Scientist: The target is a Lactobacillus FeS cluster biogenesis domain-containing protein: MTDLKTISINVKDEAKAIIAKHVKPGQVVLLTLDDGSNKYSTQGGTCTIGADFQLVVVDKQDPAYDIVLENNAGFEMYTSSDEMAFLTDGLVLNARNALISLSDNSGIIDGAVSVNEYHPHALTAEEMKAGKTC

The starting antibody Fv is: VH: QVQLVQSGAEVKKPGSSVKVSCKASGYTFTDYLISWVRQAPGQGLEYLGIIKSEYGATNYNEKFKGRVTITADKSTSTAYMELSSLRSEDTAVYYCARSGSGLDPEERGMSVWGQGTMVTVSS VL: DVVMTQSPLSLPVTLGQPASISCRSSQSLLEFFDDSNLYWFQQRPGQSPRRLIYEASNRSSGVPDRFSGSGSGTDFTLKISRVEAEDVGVYYCMQLEFRPPTFGQGTKLEIK

The predicted pose of the binder on its target:
Amino acid sequence: MTDLKTISINVKDEAKAIIAKHVKPGQVVLLTLDDGSNKYSTQGGTCTIGADFQLVVVDKQDPAYDIVLENNAGFEMYTSSDEMAFLTDGLVLNARNALISLSDNSGIIDGAVSVNEYHPHALTAEEMKAGKTC
Amino acid sequence: QVQLVQSGAEVKKPGSSVKVSCKASGYTFTDYLISWVRQAPGQGLEYLGIIKSEYGATNYNEKFKGRVTITADKSTSTAYMELSSLRSEDTAVYYCARSGSGLDPEERGMSVWGQGTMVTVSS
Amino acid sequence: DVVMTQSPLSLPVTLGQPASISCRSSQSLLEFFDDSNLYWFQQRPGQSPRRLIYEASNRSSGVPDRFSGSGSGTDFTLKISRVEAEDVGVYYCMQLEFRPPTFGQGTKLEIK
């Protein structure tokens, strides 16, 4: 079966540089909601009005994230149908002052996209306190 | 040849609906998006919304939310825009335009336009 | 919504002379992008719009090199180095930085 859905994501140079600091050879980057809806979420819901997103670096592709993000930065990137509820196509990751933004062909979606490395173990109480708060 | 061919002119009464079609040819329809823009007589351009042809994902201008519905039929390579509860202020030429989804910046934005469809709303 | 303000709204020009059209946005188009997300369109009489410039300064394929775009942030300019008869029409700028995309009110270019 070779019919994986594909959308495009243009990773601008500053955003590429930020993401590349977290990605080792063979690792995969997932575009995920950061809203408590998935195992990669750092919070139980959104802290702001609208969708919160993150880029999650994982050691291998997660089968639940089977939408391919074709990109110009050489990353292996995926998202899922859950994220597609907030996206169209023609995605752009850009950065200004080390803050990554996500947009599509209708404009900005999230102005503050974090890059996180996924830890397969449960986070400690101390790590949870250091996570995002409203 | 990339081409967007729209349905013919329509005359409608206030309170009714109109559905305009936009048939794409010369490219892979499902790889791109279709935007809808209108132009009242003697006026400028106003964005209505956009659809990703493959998945049906949409974004609408909030001004028209609740009145505009954009759909796509992959089997005919045709996008549709339906505007309901028509008012005289909705009299305009309605355009479809291909919006880029690739990594080439030149494809971003409304790079190819249909010929337009005049919709006249009058009693 | 981001307001795009063009000037002049009417631009009579002598054939062979340069023309310049200004577009100003109510918000900087560099808030979340390092490139200006600004586009220019030409609409000849009786025709649909045609994109001339993408990302503030890049000419679309097939657009003559007498057309050029410049500017960043809030102030943008479309220039025609030598106006030809076929350049008659209305010119629009559009921003794609903030939802929804918005257009300027248009500049009508006419030959004197």

Where do they meet?

Colleague: Mainly at target loops 87–91 and 104–107 and the neighboring strands. Numbering is sequential along each chain, and antibody residues are marked heavy or light. All structures and binding effects here are predictions, not experimental findings.

Scientist: The first design has light L to Q at position 96 and light P to L at position 101. The leucine grazes target N105 and G107, the proline S106. Is that neutral for binding?

Colleague: No, it is predicted to be very detrimental. No reliable pose emerges, and such faint contacts don't explain why. The start remains the incumbent, our best design so far.

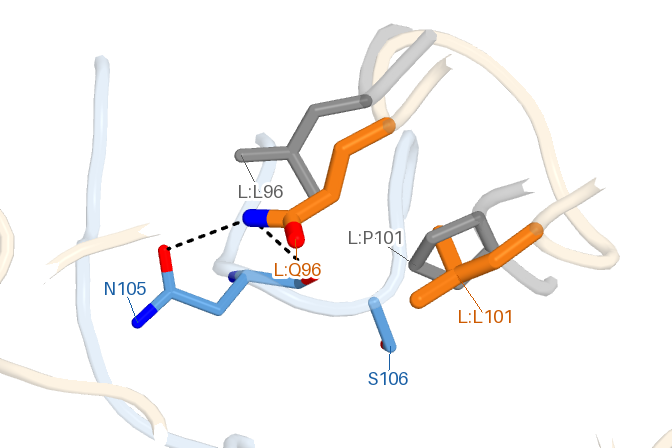
Light L to Q at position 96 and P to L at position 101 near target N105 and S106, with old side chains gray, new ones orange and the target blue. These views use one predicted model apiece and draw its polar contacts as dashes; the description keeps to bonds found in a majority of the models.

Scientist: Take heavy L to V at position 103 and heavy R to S at position 108. The leucine rests against target residues 8–10 and 70–72; the arginine hydrogen-bonds to the target backbone at G90 and D104. Is binding tighter?

Colleague: No, predicted binding is far weaker, with no dependable pose. Both side chains shorten, so either could fall short of its partners.

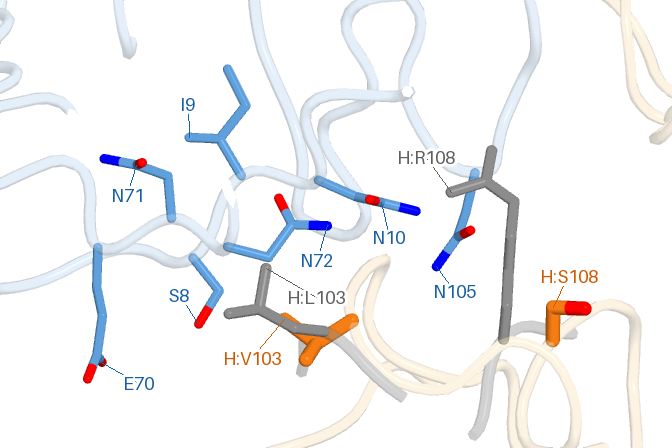
The changes at heavy 103 and 108, with target residues 8–10, 70–72 and N105.

Scientist: Would binding suffer with heavy K to N at position 52 and light F to S at position 33? The lysine touches target T88 and salt-bridges D89; the phenylalanine lies against target V92 and S103.

Colleague: No, it is expected to improve, and this becomes the incumbent. Heavy N52 hydrogen-bonds to target T88's backbone, light S33 meets target N94, and heavy S99 gains target N105. Smaller polar residues may fit better, though neither change can be credited alone.

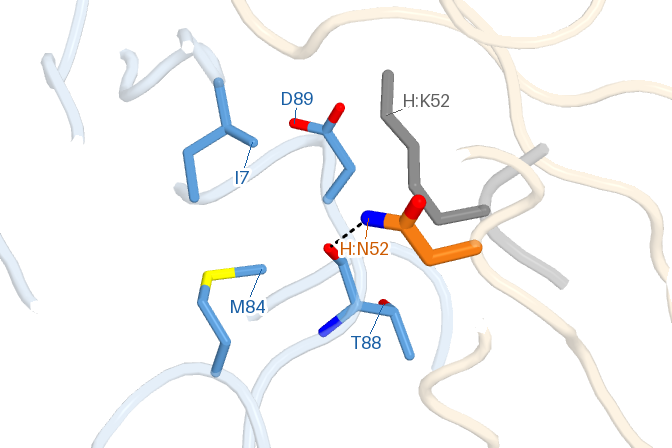
Heavy K to N at position 52, with target I7, M84, T88 and D89.

Scientist: Next is heavy L to H at position 103, against the target's 8–10 strand, with light D to M at position 34. The aspartate sits near target E14 and bonds through its backbone to target N94. Is it fair to suspect poorer binding?

Colleague: Yes, far poorer in the prediction, with no trustworthy pose. Polar histidine may suit the leucine's place badly, but the methionine could also be responsible.

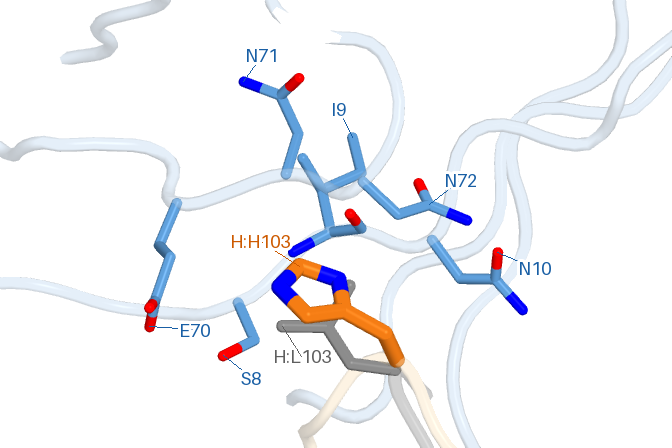
Heavy L to H at position 103, with target residues 8–10 and 70–72.

Scientist: Is light F to D at position 32 neutral? The phenylalanine contacts target S101, I108 and G111, and its backbone bonds to S101.

Colleague: No, it is computed to be detrimental. Those contacts vanish, and the aspartate lies near target E14. Lost hydrophobic packing and charge repulsion probably both count.

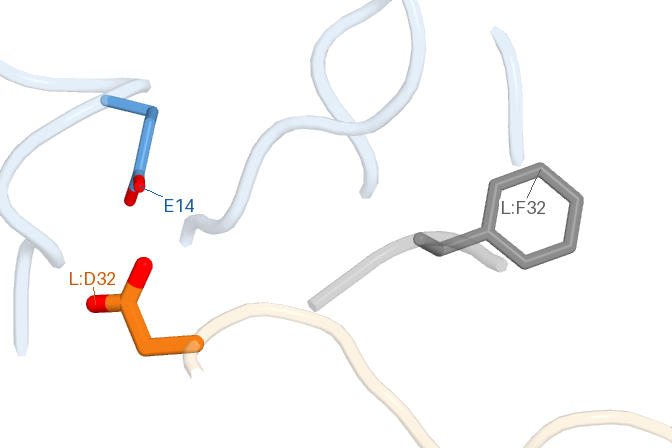
Light F to D at position 32 near target E14, with the old binder laid onto the new pose.

Scientist: Consider heavy L to V at position 103, beside the target's 8–10 strand, with light S to F at position 33, which touches target N94. Does this bind more tightly than the incumbent?

Colleague: No, modelled binding is much weaker, and the pose is uncertain. Three designs replacing heavy L103 now fare alike, suggesting its shape matters, though none isolates it.

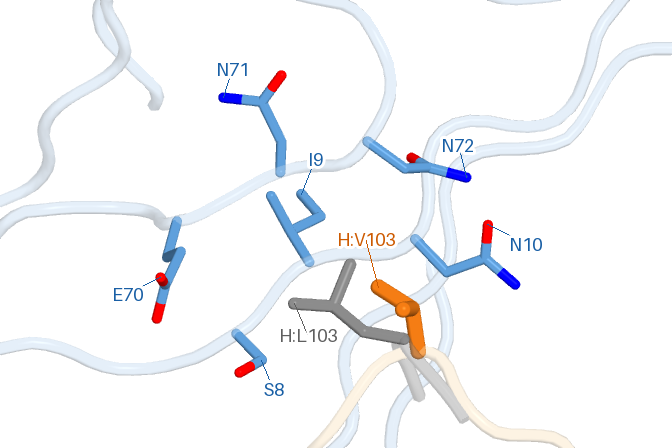
Heavy L to V at position 103, with target residues 8–10 and 70–72.

Scientist: Would heavy D to G at position 31 and heavy L to I at position 33 hurt binding? The aspartate has no steady contact; the leucine touches target T88, D89 and N105.

Colleague: No, predicted binding improves, and both carry forward. Isoleucine keeps those partners, glycine brushes target D89, and heavy R108 gains target V92. Removing an acid near target D89 may help, as may the altered packing.

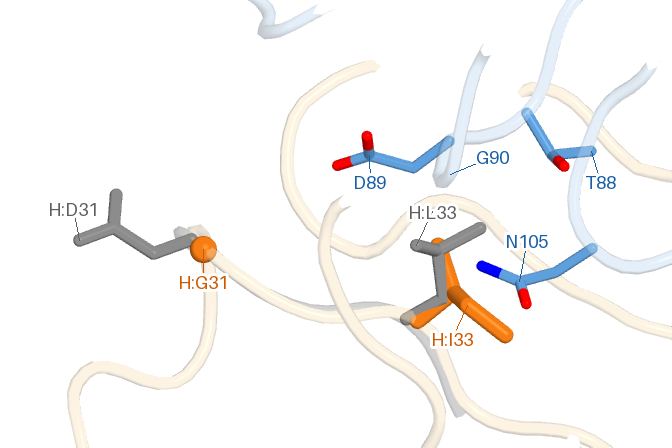
The changes at heavy 31 and 33, with target T88, D89, G90 and N105.

Scientist: With heavy N to Y at position 52, replacing the residue bonded to target T88's backbone, should I expect poorer binding?

Colleague: No, computed binding is comparable, so the incumbent stays. Tyrosine lies against target I7, M84, T88 and D89, perhaps offsetting the lost hydrogen bond.

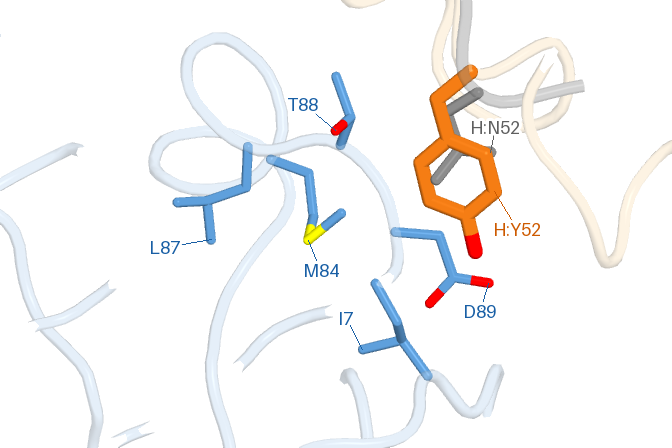
Heavy N to Y at position 52, with target I7, M84, L87, T88 and D89.

Scientist: Is heavy I to D at position 33 neutral, where isoleucine meets target T88, D89 and N105?

Colleague: No, it is predicted to be beneficial, giving a new incumbent. Aspartate hydrogen-bonds to target N105 and the D89 backbone, which apparently outweighs the like charge of D89. Heavy N52's bond shifts to target L87's backbone.

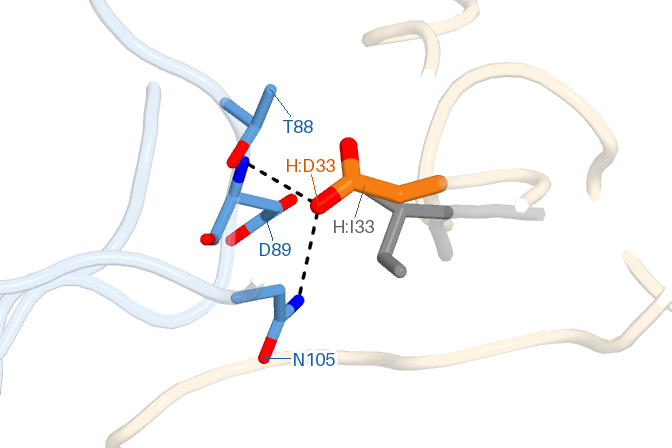
Heavy I to D at position 33, with target T88, D89 and N105.

Scientist: Take heavy I to S at position 50 and heavy G to N at position 100. The isoleucine touches target T88 and N105; the glycine's backbone bonds to target N105 and the G90 backbone. Is binding tighter?

Colleague: No, it is modelled as far weaker. Serine only grazes target S106, and asparagine keeps the N105 bond but loses G90. Either loss could matter.

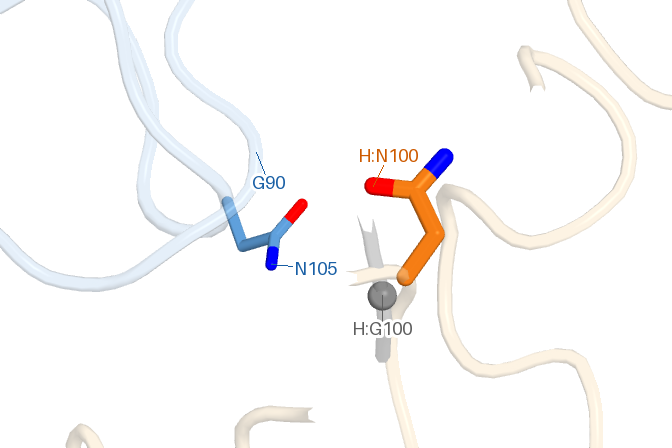
Heavy G to N at position 100, with target G90 and N105.

Scientist: Would binding suffer with heavy N to D at position 52 and heavy G to Y at position 100? The old residues bond to the target backbone at L87 and G90, respectively.

Colleague: Yes, it is predicted to suffer greatly. Both bonds disappear, and the new aspartate sits near target D89, probably adding repulsion without a compensating bond.

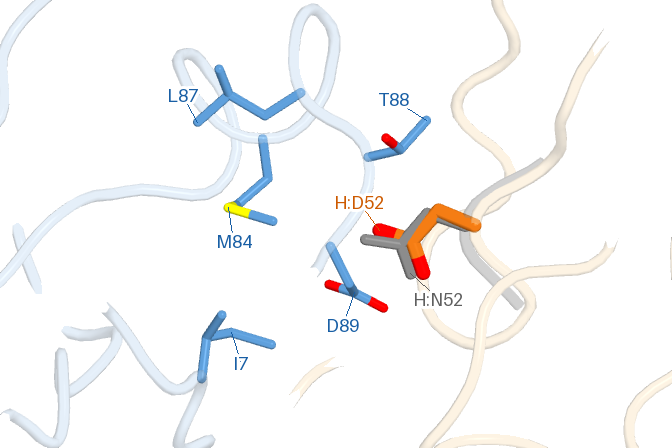
Heavy N to D at position 52, with target I7, M84, L87, T88 and D89.

Scientist: Now heavy G to S at position 100, that same partner of target G90, comes with light D to N at position 35, which salt-bridges target K12. Would you agree that binding is poorer?

Colleague: Yes, predicted binding drops. The G90 bond goes, and the salt bridge becomes a hydrogen bond, although light D34 now pairs with target K12. Even a small side chain at heavy 100 may disturb the backbone fit, but the changes aren't separated.

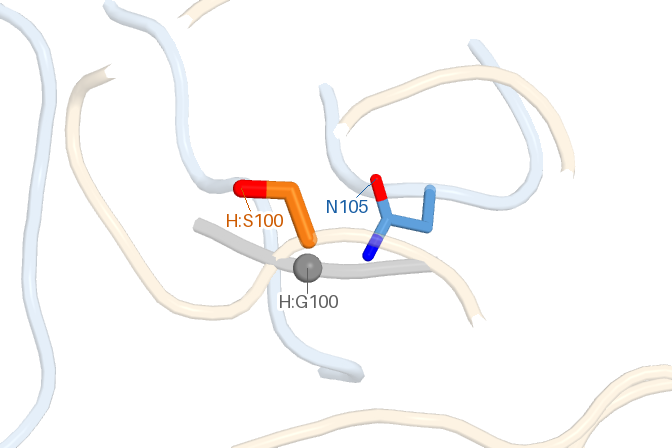
Heavy G to S at position 100, with target N105.

Scientist: Is heavy G to V at position 102 neutral? The glycine's backbone bonds to target N10.

Colleague: No, the computed effect is detrimental. Valine keeps that bond and touches target N10, G90 and V92, yet heavy G100 and R108 both lose their bonds to target G90. The added bulk probably displaces the loop.

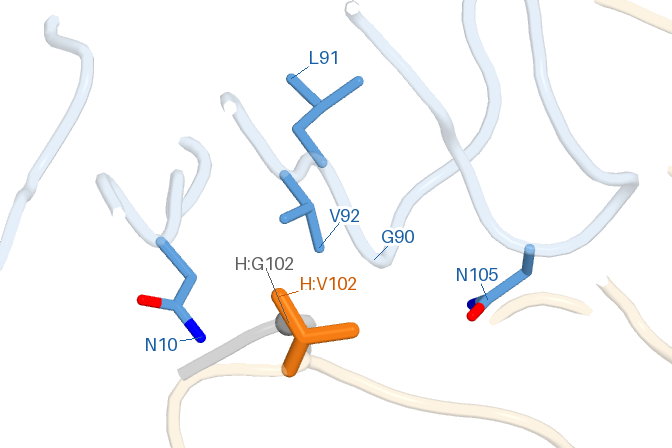
Heavy G to V at position 102, with target N10, G90, L91, V92 and N105.

Scientist: Do heavy A to S at position 57 and light E to Q at position 31 tighten binding? The alanine rests on target A85; the glutamate just reaches target R96.

Colleague: No, predicted binding is essentially unchanged, and the incumbent stays. Serine bonds to the target backbone at M84 and L87, while heavy N52 loses its L87 bond, possibly an even trade.

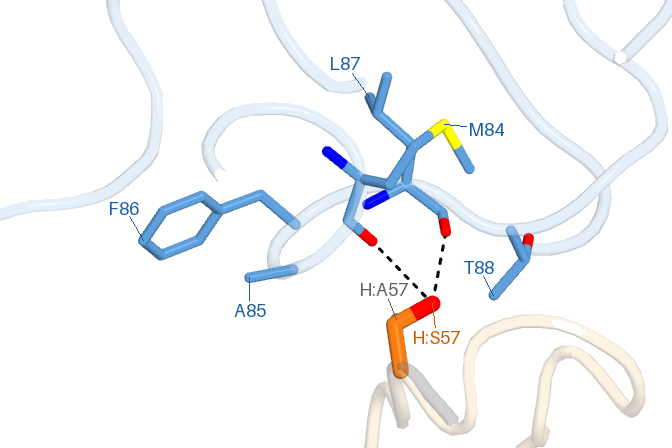
Heavy A to S at position 57, with target residues 84–88.

Scientist: Which design is best overall?

Colleague: The one carrying heavy G31, D33 and N52 with light S33. It is predicted to bind far better than the start, with a confidently modelled interface: VH: QVQLVQSGAEVKKPGSSVKVSCKASGYTFTGYDISWVRQAPGQGLEYLGIINSEYGATNYNEKFKGRVTITADKSTSTAYMELSSLRSEDTAVYYCARSGSGLDPEERGMSVWGQGTMVTVSS VL: DVVMTQSPLSLPVTLGQPASISCRSSQSLLEFSDDSNLYWFQQRPGQSPRRLIYEASNRSSGVPDRFSGSGSGTDFTLKISRVEAEDVGVYYCMQLEFRPPTFGQGTKLEIK

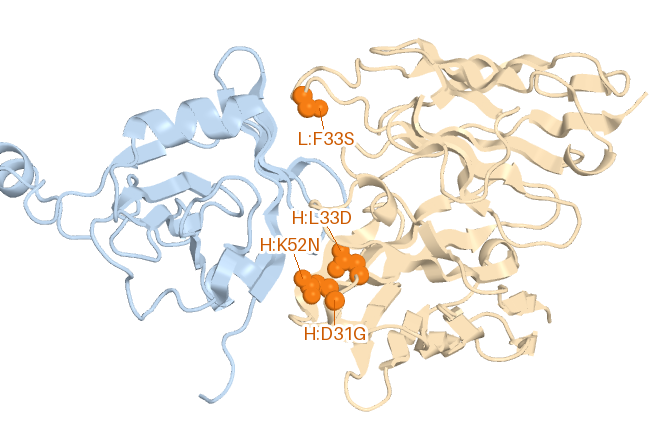
The final complex, target pale blue and binder pale orange, with side chains differing from the start as orange spheres.

Scientist: So what does this target want from a binder?

Colleague: The predictions favor short polar side chains that hydrogen-bond to the target's 87–91 loop: aspartate at heavy 33 and asparagine at heavy 52, where tyrosine does about as well. They favor hydrophobic packing from light F32 and, judging from paired changes, heavy L103 and I50. Glycine appears preferable at heavy 100 and 102, since every replacement accompanies lost bonding to target G90. Heavy R108 and light D35, L96 and P101 seem worth keeping, though none is changed alone. Avoid crowding those glycines, and avoid adding acids near target E14 or D89 unless they gain bonds in return.